# Fitting a minibinder to Rv0080

An arginine sits near the end of a helix in Rv0080, an uncharacterized protein from Mycobacterium tuberculosis. With its charged tip, its long hydrocarbon stem and a pair of leucines next door, it offers a binder both polar and greasy chemistry in a small space.

The target: MSPGSRRASPQSAREVVELDRDEAMRLLASVDHGRVVFTRAALPAIRPVNHLVVDGRVIGRTRLTAKVSVAVRSSADAGVVVAYEADDLDPRRRTGWSVVVTGLATEVSDPEQVARYQRLLHPWVNMAMDTVVAIEPEIVTGIRIVADSRTP

The starting design, a 63-residue minibinder: MNFNERLQKEFKEFSIAFFAKHGLKVAFKDAMFPDESLLTGEQKAEFDRLTDEFAAEFYAKYR

Co-folded model of the target and the binder:
């Protein structure tokens, strides 16, 4: 009678729920890292990034910034469109969430802003000449994986 | 309240207290960061130093 229900087992039934934008952004803000997906030399690339969400933008700093930073700087004034994914998946419970934002990534170049962001992102990572990148969440999607409420 | 919301709230409170310590009214450029243009160079250096201490303390407590 429930044609949209997923197949379930007594102890492992799971359901996928789409997130609205506000919930997705709130969940993205609840973790301190994710991964940026960008194009380099016509090929996809993925890099880990520590982040904050500030004024609705994803502010990221990464130890592997040379490749992300080169891609962003090569797009000068326009920036580059990237995807950014973060999640909190519990493989034992098979529940959690995943959020993807897609939008324009630009390098933060104002020295005062860079200094402030790096200080508040910093306790996890040694200082190098890391790059601070801002991502506008133009497209926001997300899912939550939950236990099926009908059973065990 | 999630980690990011807590960080922003506590840093804002910290910033207000710092400016008040120096007899200054803080203005915020965005949701999180004060306008530092009122700070002298010496006050800005102090603010940077105390911000580093704030961040270290916040992350030790929150994680």
């Amino acid at each position: 009678m429930s044609p949209g229900s997923r197949r379930a087992s007594p102890q492992s039934a799971r359901e996928v729920v789409e997130l609205d934008r506000d919930e997705a952004m709130r969940l993205l803000a609840s973790v301190d890292h994710g991964r940026v997906v960008f194009t380099r030399a016509a090929l996809p690339a993925i890099r880990p990034v520590n982040h904050l969400v500030v004024d609705g933008r994803v502010i990221g700093r990464t130890r592997l910034t040379a490749k992300v930073s080169v891609a962003v700087r090569s797009s000068a004034d326009a920036g580059v469109v990237v995807a950014y994914e973060a999640d909190d998946l519990d493989p034992r419970r098979r529940t959690g969430w995943s959020v993807v934002v897609t939008g324009l990534a630009t390098e933060v170049s104002d020295p005062e802003q860079v200094a402030r962001y790096q200080r508040l992102l910093h306790p996890w990572v040694n200082m190098a000449m890391d790059t601070v990148v801002a991502i506008e969440p133009e497209i926001v999607t997300g899912i939550r994986i939950v236990a099926d409420s009908r059973t065990p | 309240m999630n980690f990011n919301e807590r960080l922003q709230k506590e840093f804002k409170e910290f910033s207000i207290a710092f400016f008040a310590k120096h007899g200054l009214k803080v203005a915020f450029k965005d949701a999180m960061f004060p306008d530092e243009s009122l700070l002298t160079g010496e006050q800005k250096a102090e603010f940077d130093r105390l911000t580093d201490e704030f961040a270290a303390e916040f992350y030790a407590k929150y994680r």

Each trial makes one or more substitutions in the best design so far. All structures and changes in binding come from a computational model that judges predicted interfaces, and none is measured.

## The start of the first helix

Trial 1 changes the binder's Phe3 to Leu, in its first helix. The starting design cannot be placed reliably on the target, so Phe3 has no known contacts. The variant's affinity is estimated to be slightly higher, and it becomes the best design so far. Leu3 rests against the target's Ser30, Val31 and Asp32, which may help the helix settle.

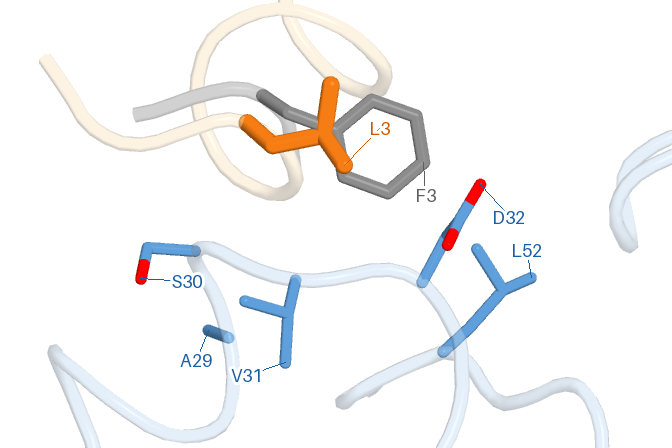
Phe3 to Leu, with the old side chain gray, the new one orange and target residues, including Ser30, Val31 and Asp32, blue. Dashes in these pictures mark polar contacts in a single prediction; the text counts only contacts that most of the models share.

Trial 2 combines Asn4 to Ser, Lys29 to Glu, Met32 to Leu and Asp48 to Asn. The binder's Asn4 hydrogen-bonds to the target backbone at Ala29 and Val53. In the binder's loop, Lys29 has no lasting contact and Met32 touches target Leu120, while Asp48, in the second helix, forms a salt bridge with target Arg119.

Together, these presumably make a superior binder, and all four are carried forward. Ser4 keeps the hydrogen bonds and adds to those with target Ala29, Leu32 bonds through its backbone to target Arg116, and Asn48 lies against Arg119 without the salt bridge. The binder's Leu7 and Gln8 gain packing against target Leu120 and Val54, respectively. A small hydroxyl may suit the exposed backbone, but the credit belongs to the group.

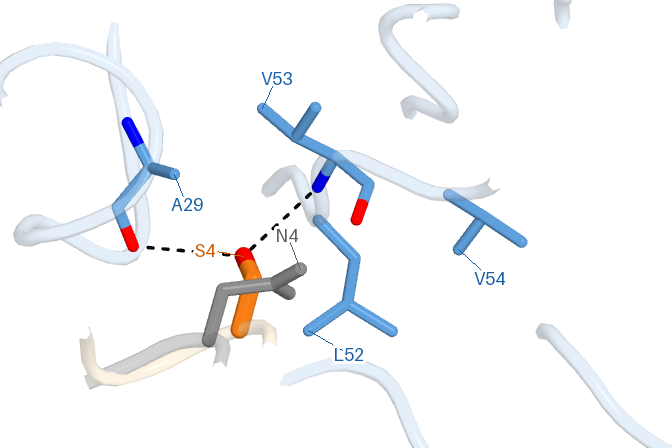
Asn4 to Ser, beside the target's Ala29, Leu52, Val53 and Val54.

Trial 3 changes Asn2 to Tyr, just ahead of the helix, where the asparagine touches target Ala29 and Ser30. This binder is predicted to underperform the best design so far by a wide margin. Tyr2 hydrogen-bonds to target Arg26 but leaves Ser30, while Ser4 loses a bond to target Ala29 and Leu7 comes off target Leu120. The large ring probably nudges the helix out of its seat.

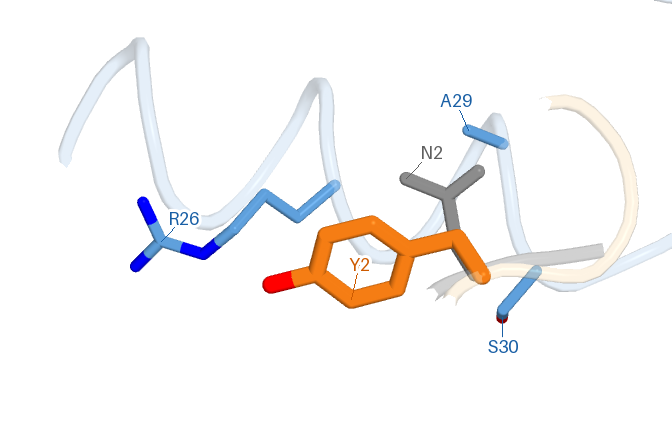
Asn2 to Tyr, with the target's Arg26, Ala29 and Ser30.

Trial 4 pairs Met1 to Glu with Asn2 to Thr. Met1 has no regular partner, and Asn2 lies against target Ala29 and Ser30. In the model, the pair strongly disfavors binding. No dependable placement remains to explain why, though asparagine often caps the start of a helix and its exact shape may matter here.

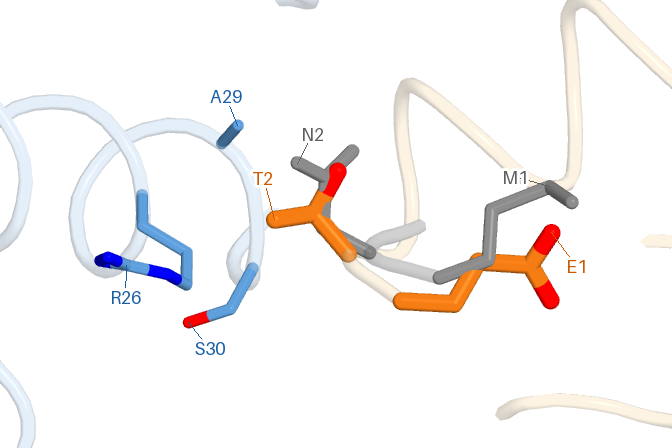
Asn2 to Thr and Met1 to Glu, near the target's Arg26, Ala29 and Ser30.

## Where both helices meet the target

Trial 5 makes Leu3 to Phe, Ser4 to Asn, Leu32 to Met and Asn48 to Asp. On the target, the outgoing residues contact Ser30 through Asp32, Ala29 and Val53, Arg116, and Arg119, in that order. Estimated affinity is lower than that of the best design so far. Asp48 regains its salt bridge, but Phe3 touches only target Ser30, position 4 loses a bond to target Ala29, and Leu7 leaves target Leu120. A poorer fit of the first helix may contribute.

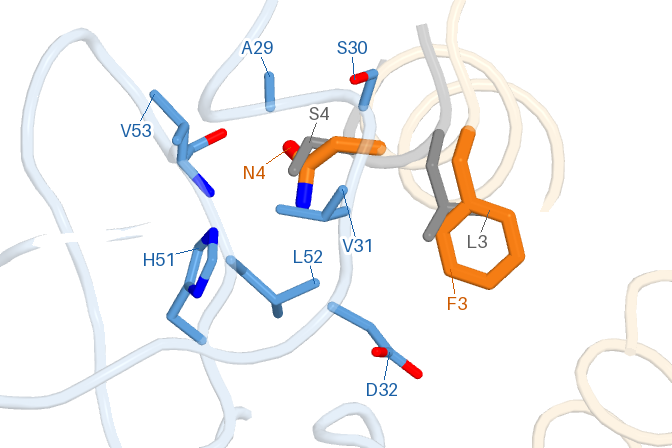
Ser4 to Asn and Leu3 to Phe, with target residues Ala29 through Asp32 and His51 through Val53.

Trial 6 tries Leu3 to Met, against target Ser30 through Asp32, with Asn48 to Lys, against target Arg119. The result is presumably an inferior binder. Met3 keeps the leucine's contacts and adds target Leu52, but Lys48 puts a positive charge beside Arg119, and binder Phe47 loses target Arg116. Repulsion is a plausible cause, though the two substitutions are not separated.

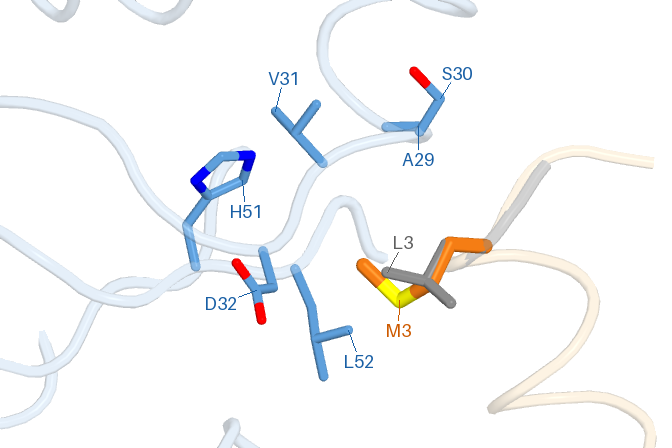
Leu3 to Met, among target residues including Ser30, Val31, Asp32 and Leu52.

Trial 7 brings Ser4 to Lys, Gln8 to Trp, Asn48 to Gln and Tyr59 to Asn. Ser4 and Gln8 both bond to the backbone of target Val53, and Asn48 touches target Arg119. Tyr59 bonds to the backbone of target Leu120 and lies along Leu121 through Pro123. This binder is expected to fall far short of the best design so far. It has no clear docking position, perhaps because both helices lose footholds at once.

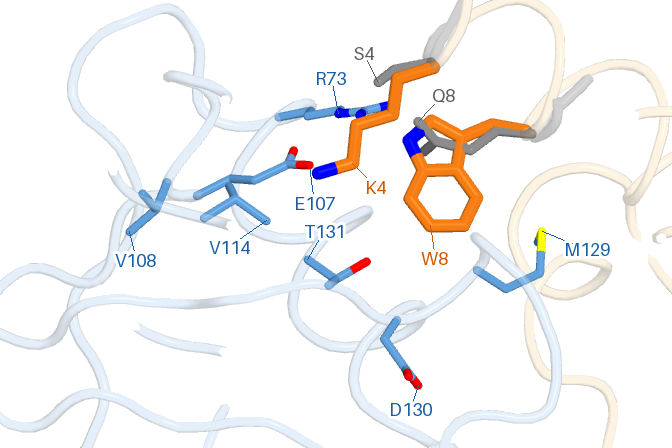
Ser4 to Lys and Gln8 to Trp, with the earlier binder overlaid on the new pose, near target Arg73, Glu107 and Met129.

Trial 8 changes only Leu3 to Tyr, at the contact with target Ser30 through Asp32. The substitution is computed to be roughly neutral for binding, so leucine stays. Tyr3 trades target Val31 for Leu52. The binder's Arg63 gains bonds to target Asp32 and His122, while Tyr59 loses target Leu121, so the gains and losses may cancel.

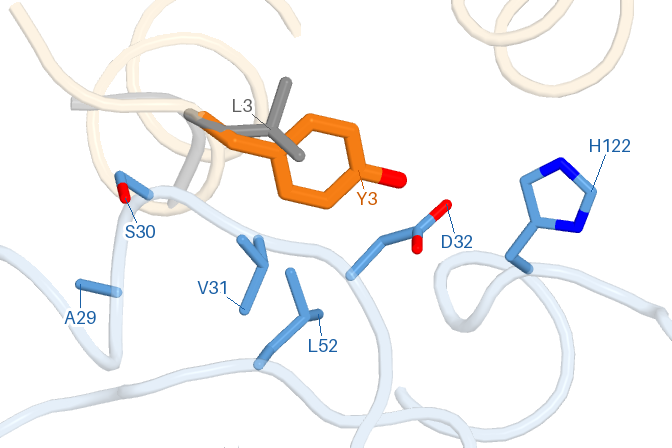
Leu3 to Tyr, with target residues including Ser30, Asp32, Leu52 and His122.

## The loops and the rim of the interface

Trial 9 combines Met1 to Glu and Ala27 to Lys, at two binder loop positions with no persistent target contact. Affinity is estimated to be higher, and this becomes the best design so far. Neither new residue engages the target, and Leu3 loses touch with target Val31, so the contacts do not explain the gain. Since Glu1 is acceptable here, Thr2 looks the likelier problem in trial 4.

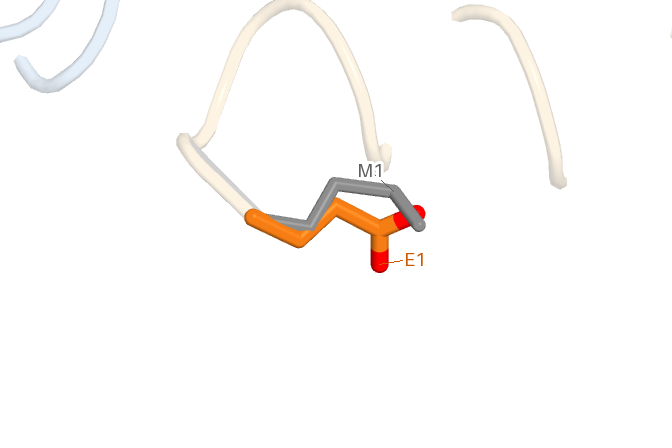
Met1 to Glu, with no target residue near enough to draw.

Trial 10 makes Ser4 to Val, Phe33 to Tyr, Asp52 to Glu and Arg63 to Thr. Ser4 bonds to the target backbone, and Phe33 nestles against target Gln113, Arg116 and Tyr117. Asp52 and Arg63 form salt bridges with target Arg119 and Asp32, respectively. The set presumably leaves the binder far inferior, and its placement becomes uncertain. Valine lacks serine's hydroxyl and threonine lacks arginine's charge, but any of the four could contribute.

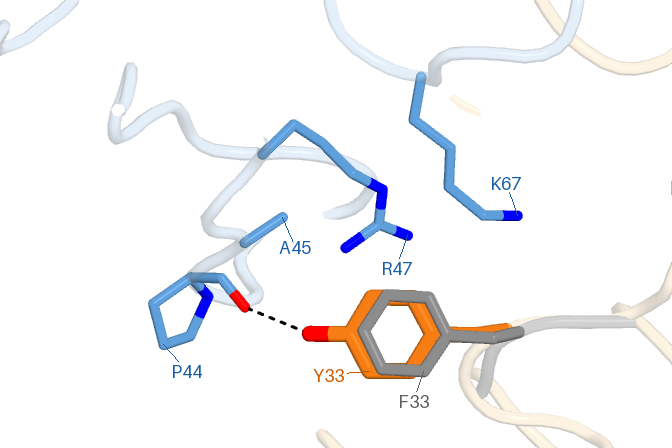
Phe33 to Tyr, with the earlier binder overlaid on the new pose, near target Pro44, Ala45, Arg47 and Lys67.

Trial 11 joins Leu3 to Phe, Ser4 to Asn, Ala17 to Glu and Asn48 to Asp. Leu3 touches target Ser30 and Asp32, Ser4 holds target Ala29 and Val53, Ala17 has no steady partner, and Asn48 meets target Arg119. The variant is predicted to underperform badly. Glu17 stays out of contact, and Asp48 and Glu5 gain salt bridges to target Arg119 and Arg26. However, Gln8 slips off target Val54 and Tyr59 off target Leu121, suggesting that the new charge pairs cannot make up for lost packing.

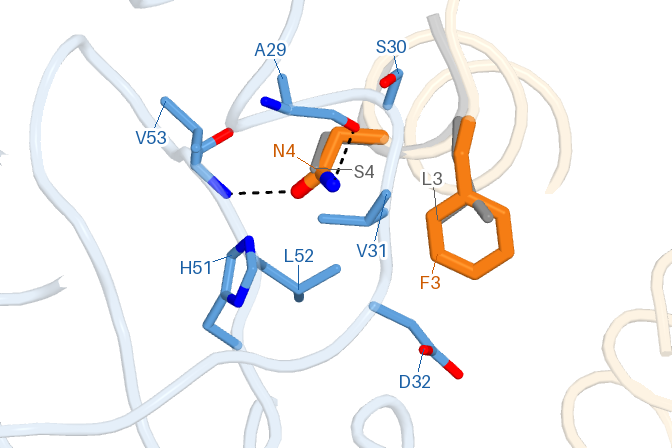
Ser4 to Asn and Leu3 to Phe, beside target residues including Ala29, Ser30, Asp32 and Val53.

Trial 12 takes Glu1 to Met, at the free end of the binder, along with Leu3 to Phe, Ser4 to Asn and Asn48 to Asp, from the same starting contacts. The combination is computed to disfavor binding strongly. Phe3 touches only target Asp32, and Gln8 again loses target Val54. Asn4 adds a bond to the backbone of target Val31 but stops packing against Val53, so extra hydrogen bonding appears not to be enough either.

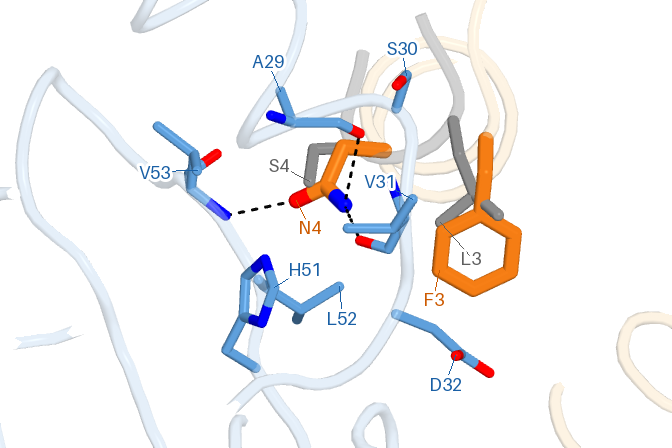
Ser4 to Asn and Leu3 to Phe, with target residues including Ala29, Val31, Asp32 and Leu52.

## Around the target's Arg119 and Leu120

Trial 13 pairs Gln8 to Phe with Tyr59 to Trp. Both outgoing residues hydrogen-bond to the target backbone, Gln8 at Val53 and Tyr59 at Leu120 and His122. Estimated affinity is close to that of the best design so far, which stays unchanged. Phe8 reaches target Leu52, Val54, Tyr117 and Leu120, and Trp59 keeps the Leu120 bond while spreading onto target Asp32 and Leu52. The broader packing may just offset the lost bonds to Val53 and His122.

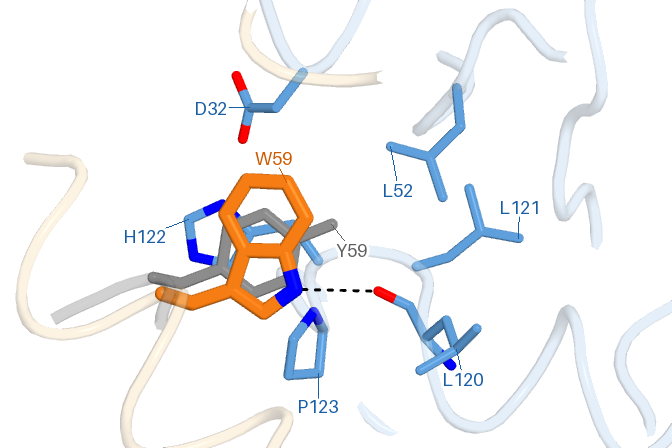
Tyr59 to Trp, with the target's Asp32, Leu52 and Leu120 through Pro123.

Trial 14 changes Asp52 to Trp, where the second helix forms a salt bridge with target Arg119. This presumably makes the binder far inferior, and the model no longer finds a convincing arrangement. Losing the charge, forcing in a bulky ring, or both could be responsible.

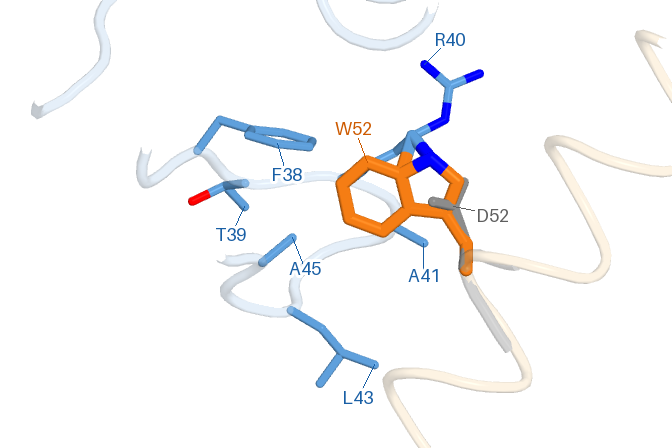
Asp52 to Trp, with the earlier binder overlaid on the new pose, near target Phe38, Arg40 and Leu43.

Trial 15 changes Phe11 to Glu in the first helix, where the ring lies against target Arg116 and Leu120. This binder is expected to trail the best design so far by a long way, and it has no reliable placement. Glutamate could in principle pair with the arginine, but it probably leaves the leucine poorly covered and puts a charge in a greasy spot.

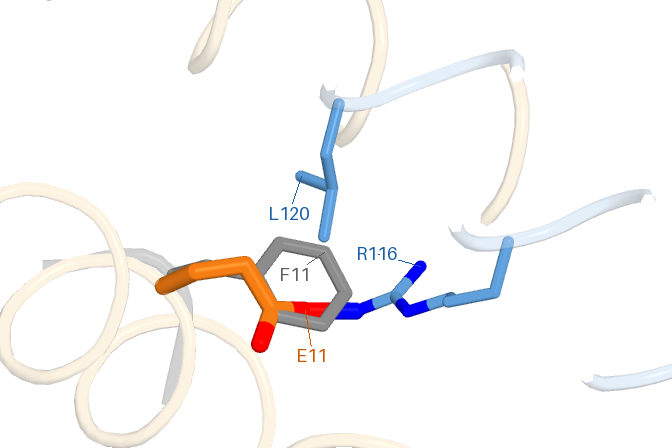
Phe11 to Glu, beside the target's Arg116 and Leu120.

## The Ser30 patch and the arginine-bearing helix

Trial 16 makes Leu3 to Phe alone, where leucine touches target Ser30 and Asp32. In the model, this disfavors binding, in agreement with trial 1. Phe3 adds target Val31 and Leu52, yet binder Phe47 loses target Arg116 and Tyr59 loses target Leu121. The ring may shift the second helix, although bulk alone cannot be the reason, since tyrosine is tolerated in trial 8.

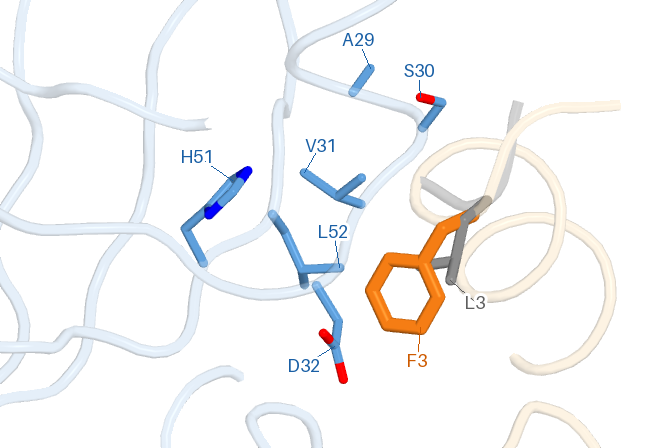
Leu3 to Phe, with target residues including Ser30, Val31, Asp32 and Leu52.

Trial 17 combines Leu3 to Phe, Ser4 to Asn, Asn48 to Asp and Thr51 to Ser. The first two positions meet the patch around target Ala29 and Ser30, and the others lean on target Arg119. Affinity is estimated to be far lower. Ser51 only grazes target Arg116 and Arg119, and the binder's Gln8, Phe47 and Phe54 lose their packing against target Val54, Arg116 and Leu120. Both helices seem to sit more loosely.

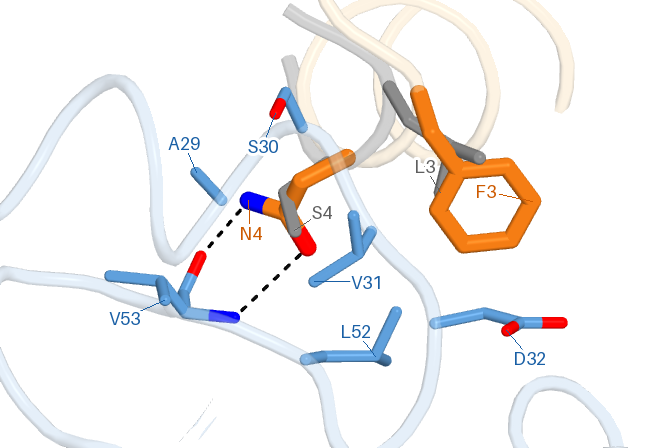
Ser4 to Asn and Leu3 to Phe, near the target's Ala29 through Asp32, Leu52 and Val53.

Trial 18 pairs Pro34 to Lys with Asp52 to Gln. The loop proline just brushes target Arg116, while Asp52 pairs with target Arg119. The result is presumably a much poorer binder, with no trustworthy position on the target. Removing an acid and adding a base near two arginines could explain it, as could losing proline's rigidity.

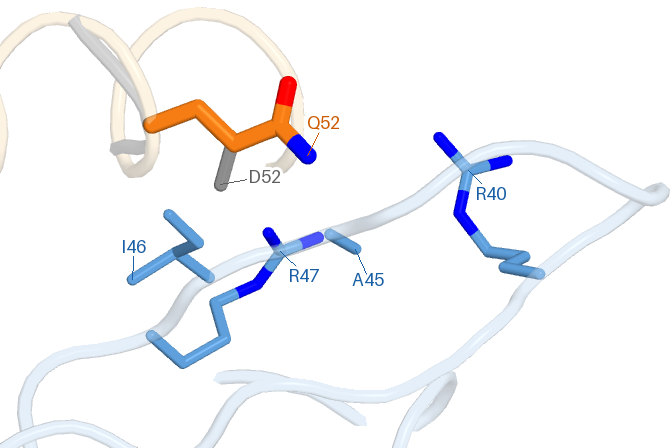
Asp52 to Gln, with the earlier binder overlaid on the new pose, near target Arg40, Ala45, Ile46 and Arg47.

Trial 19 changes only Asn48 to Asp. The asparagine rests against target Arg119 and hydrogen-bonds to it through its own backbone. The variant is predicted to underperform the best design so far. Asp48 gains a salt bridge but loses that backbone bond, and Tyr59 stops packing against target Leu121 and His122. With binder Asp52 already paired to Arg119, a second acid may add too little to repay the cost of shedding its water.

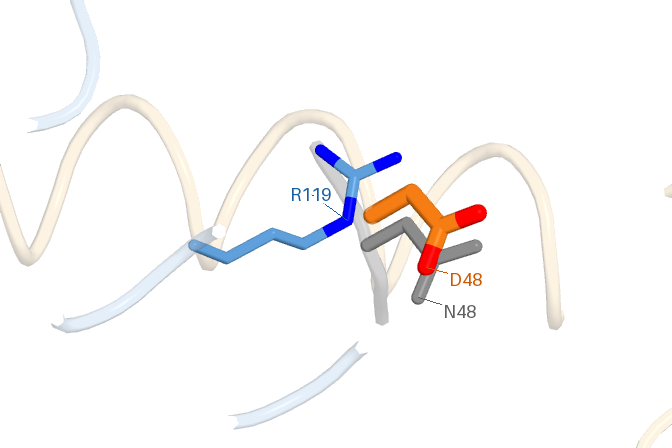
Asn48 to Asp, beside the target's Arg119.

## What the target wants

The best design overall comes from trial 9. It carries Met1 to Glu, Phe3 to Leu, Asn4 to Ser, Ala27 to Lys, Lys29 to Glu, Met32 to Leu and Asp48 to Asn. It is predicted to bind far better than the start, with moderate confidence in the modelled interface.

Its sequence: ENLSERLQKEFKEFSIAFFAKHGLKVKFEDALFPDESLLTGEQKAEFNRLTDEFAAEFYAKYR

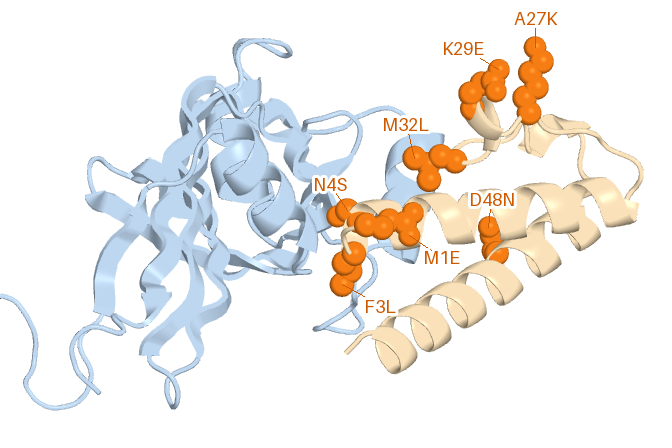
The final complex, with the target pale blue, the binder pale orange and side chains that differ from the start as orange spheres.

Near the target's Ala29, Ser30 and Val53, the predictions favor compact binder residues: Asn2, Leu3 and a hydrogen-bonding Ser4, though serine is never tested alone. Tyrosine is acceptable at position 3, while phenylalanine fares worse.

Around target Arg116 and Leu120, they favor hydrophobic cover from the binder's Phe11, with Leu7, Phe33, Phe47 and Phe54 also in contact. Binder Gln8 and Tyr59 combine packing with bonds to the target backbone, and a Phe and Trp pair does about as well. At target Arg119, the preferred arrangement is an acidic Asp52 beside neutral Asn48 and Thr51.

The predictions argue against a bulky ring at binder position 2, an acid at 11, either charge at 48, and replacing Asp52. They also advise against judging a substitution by its new contacts alone, because an added salt bridge here often comes with lost packing somewhere else.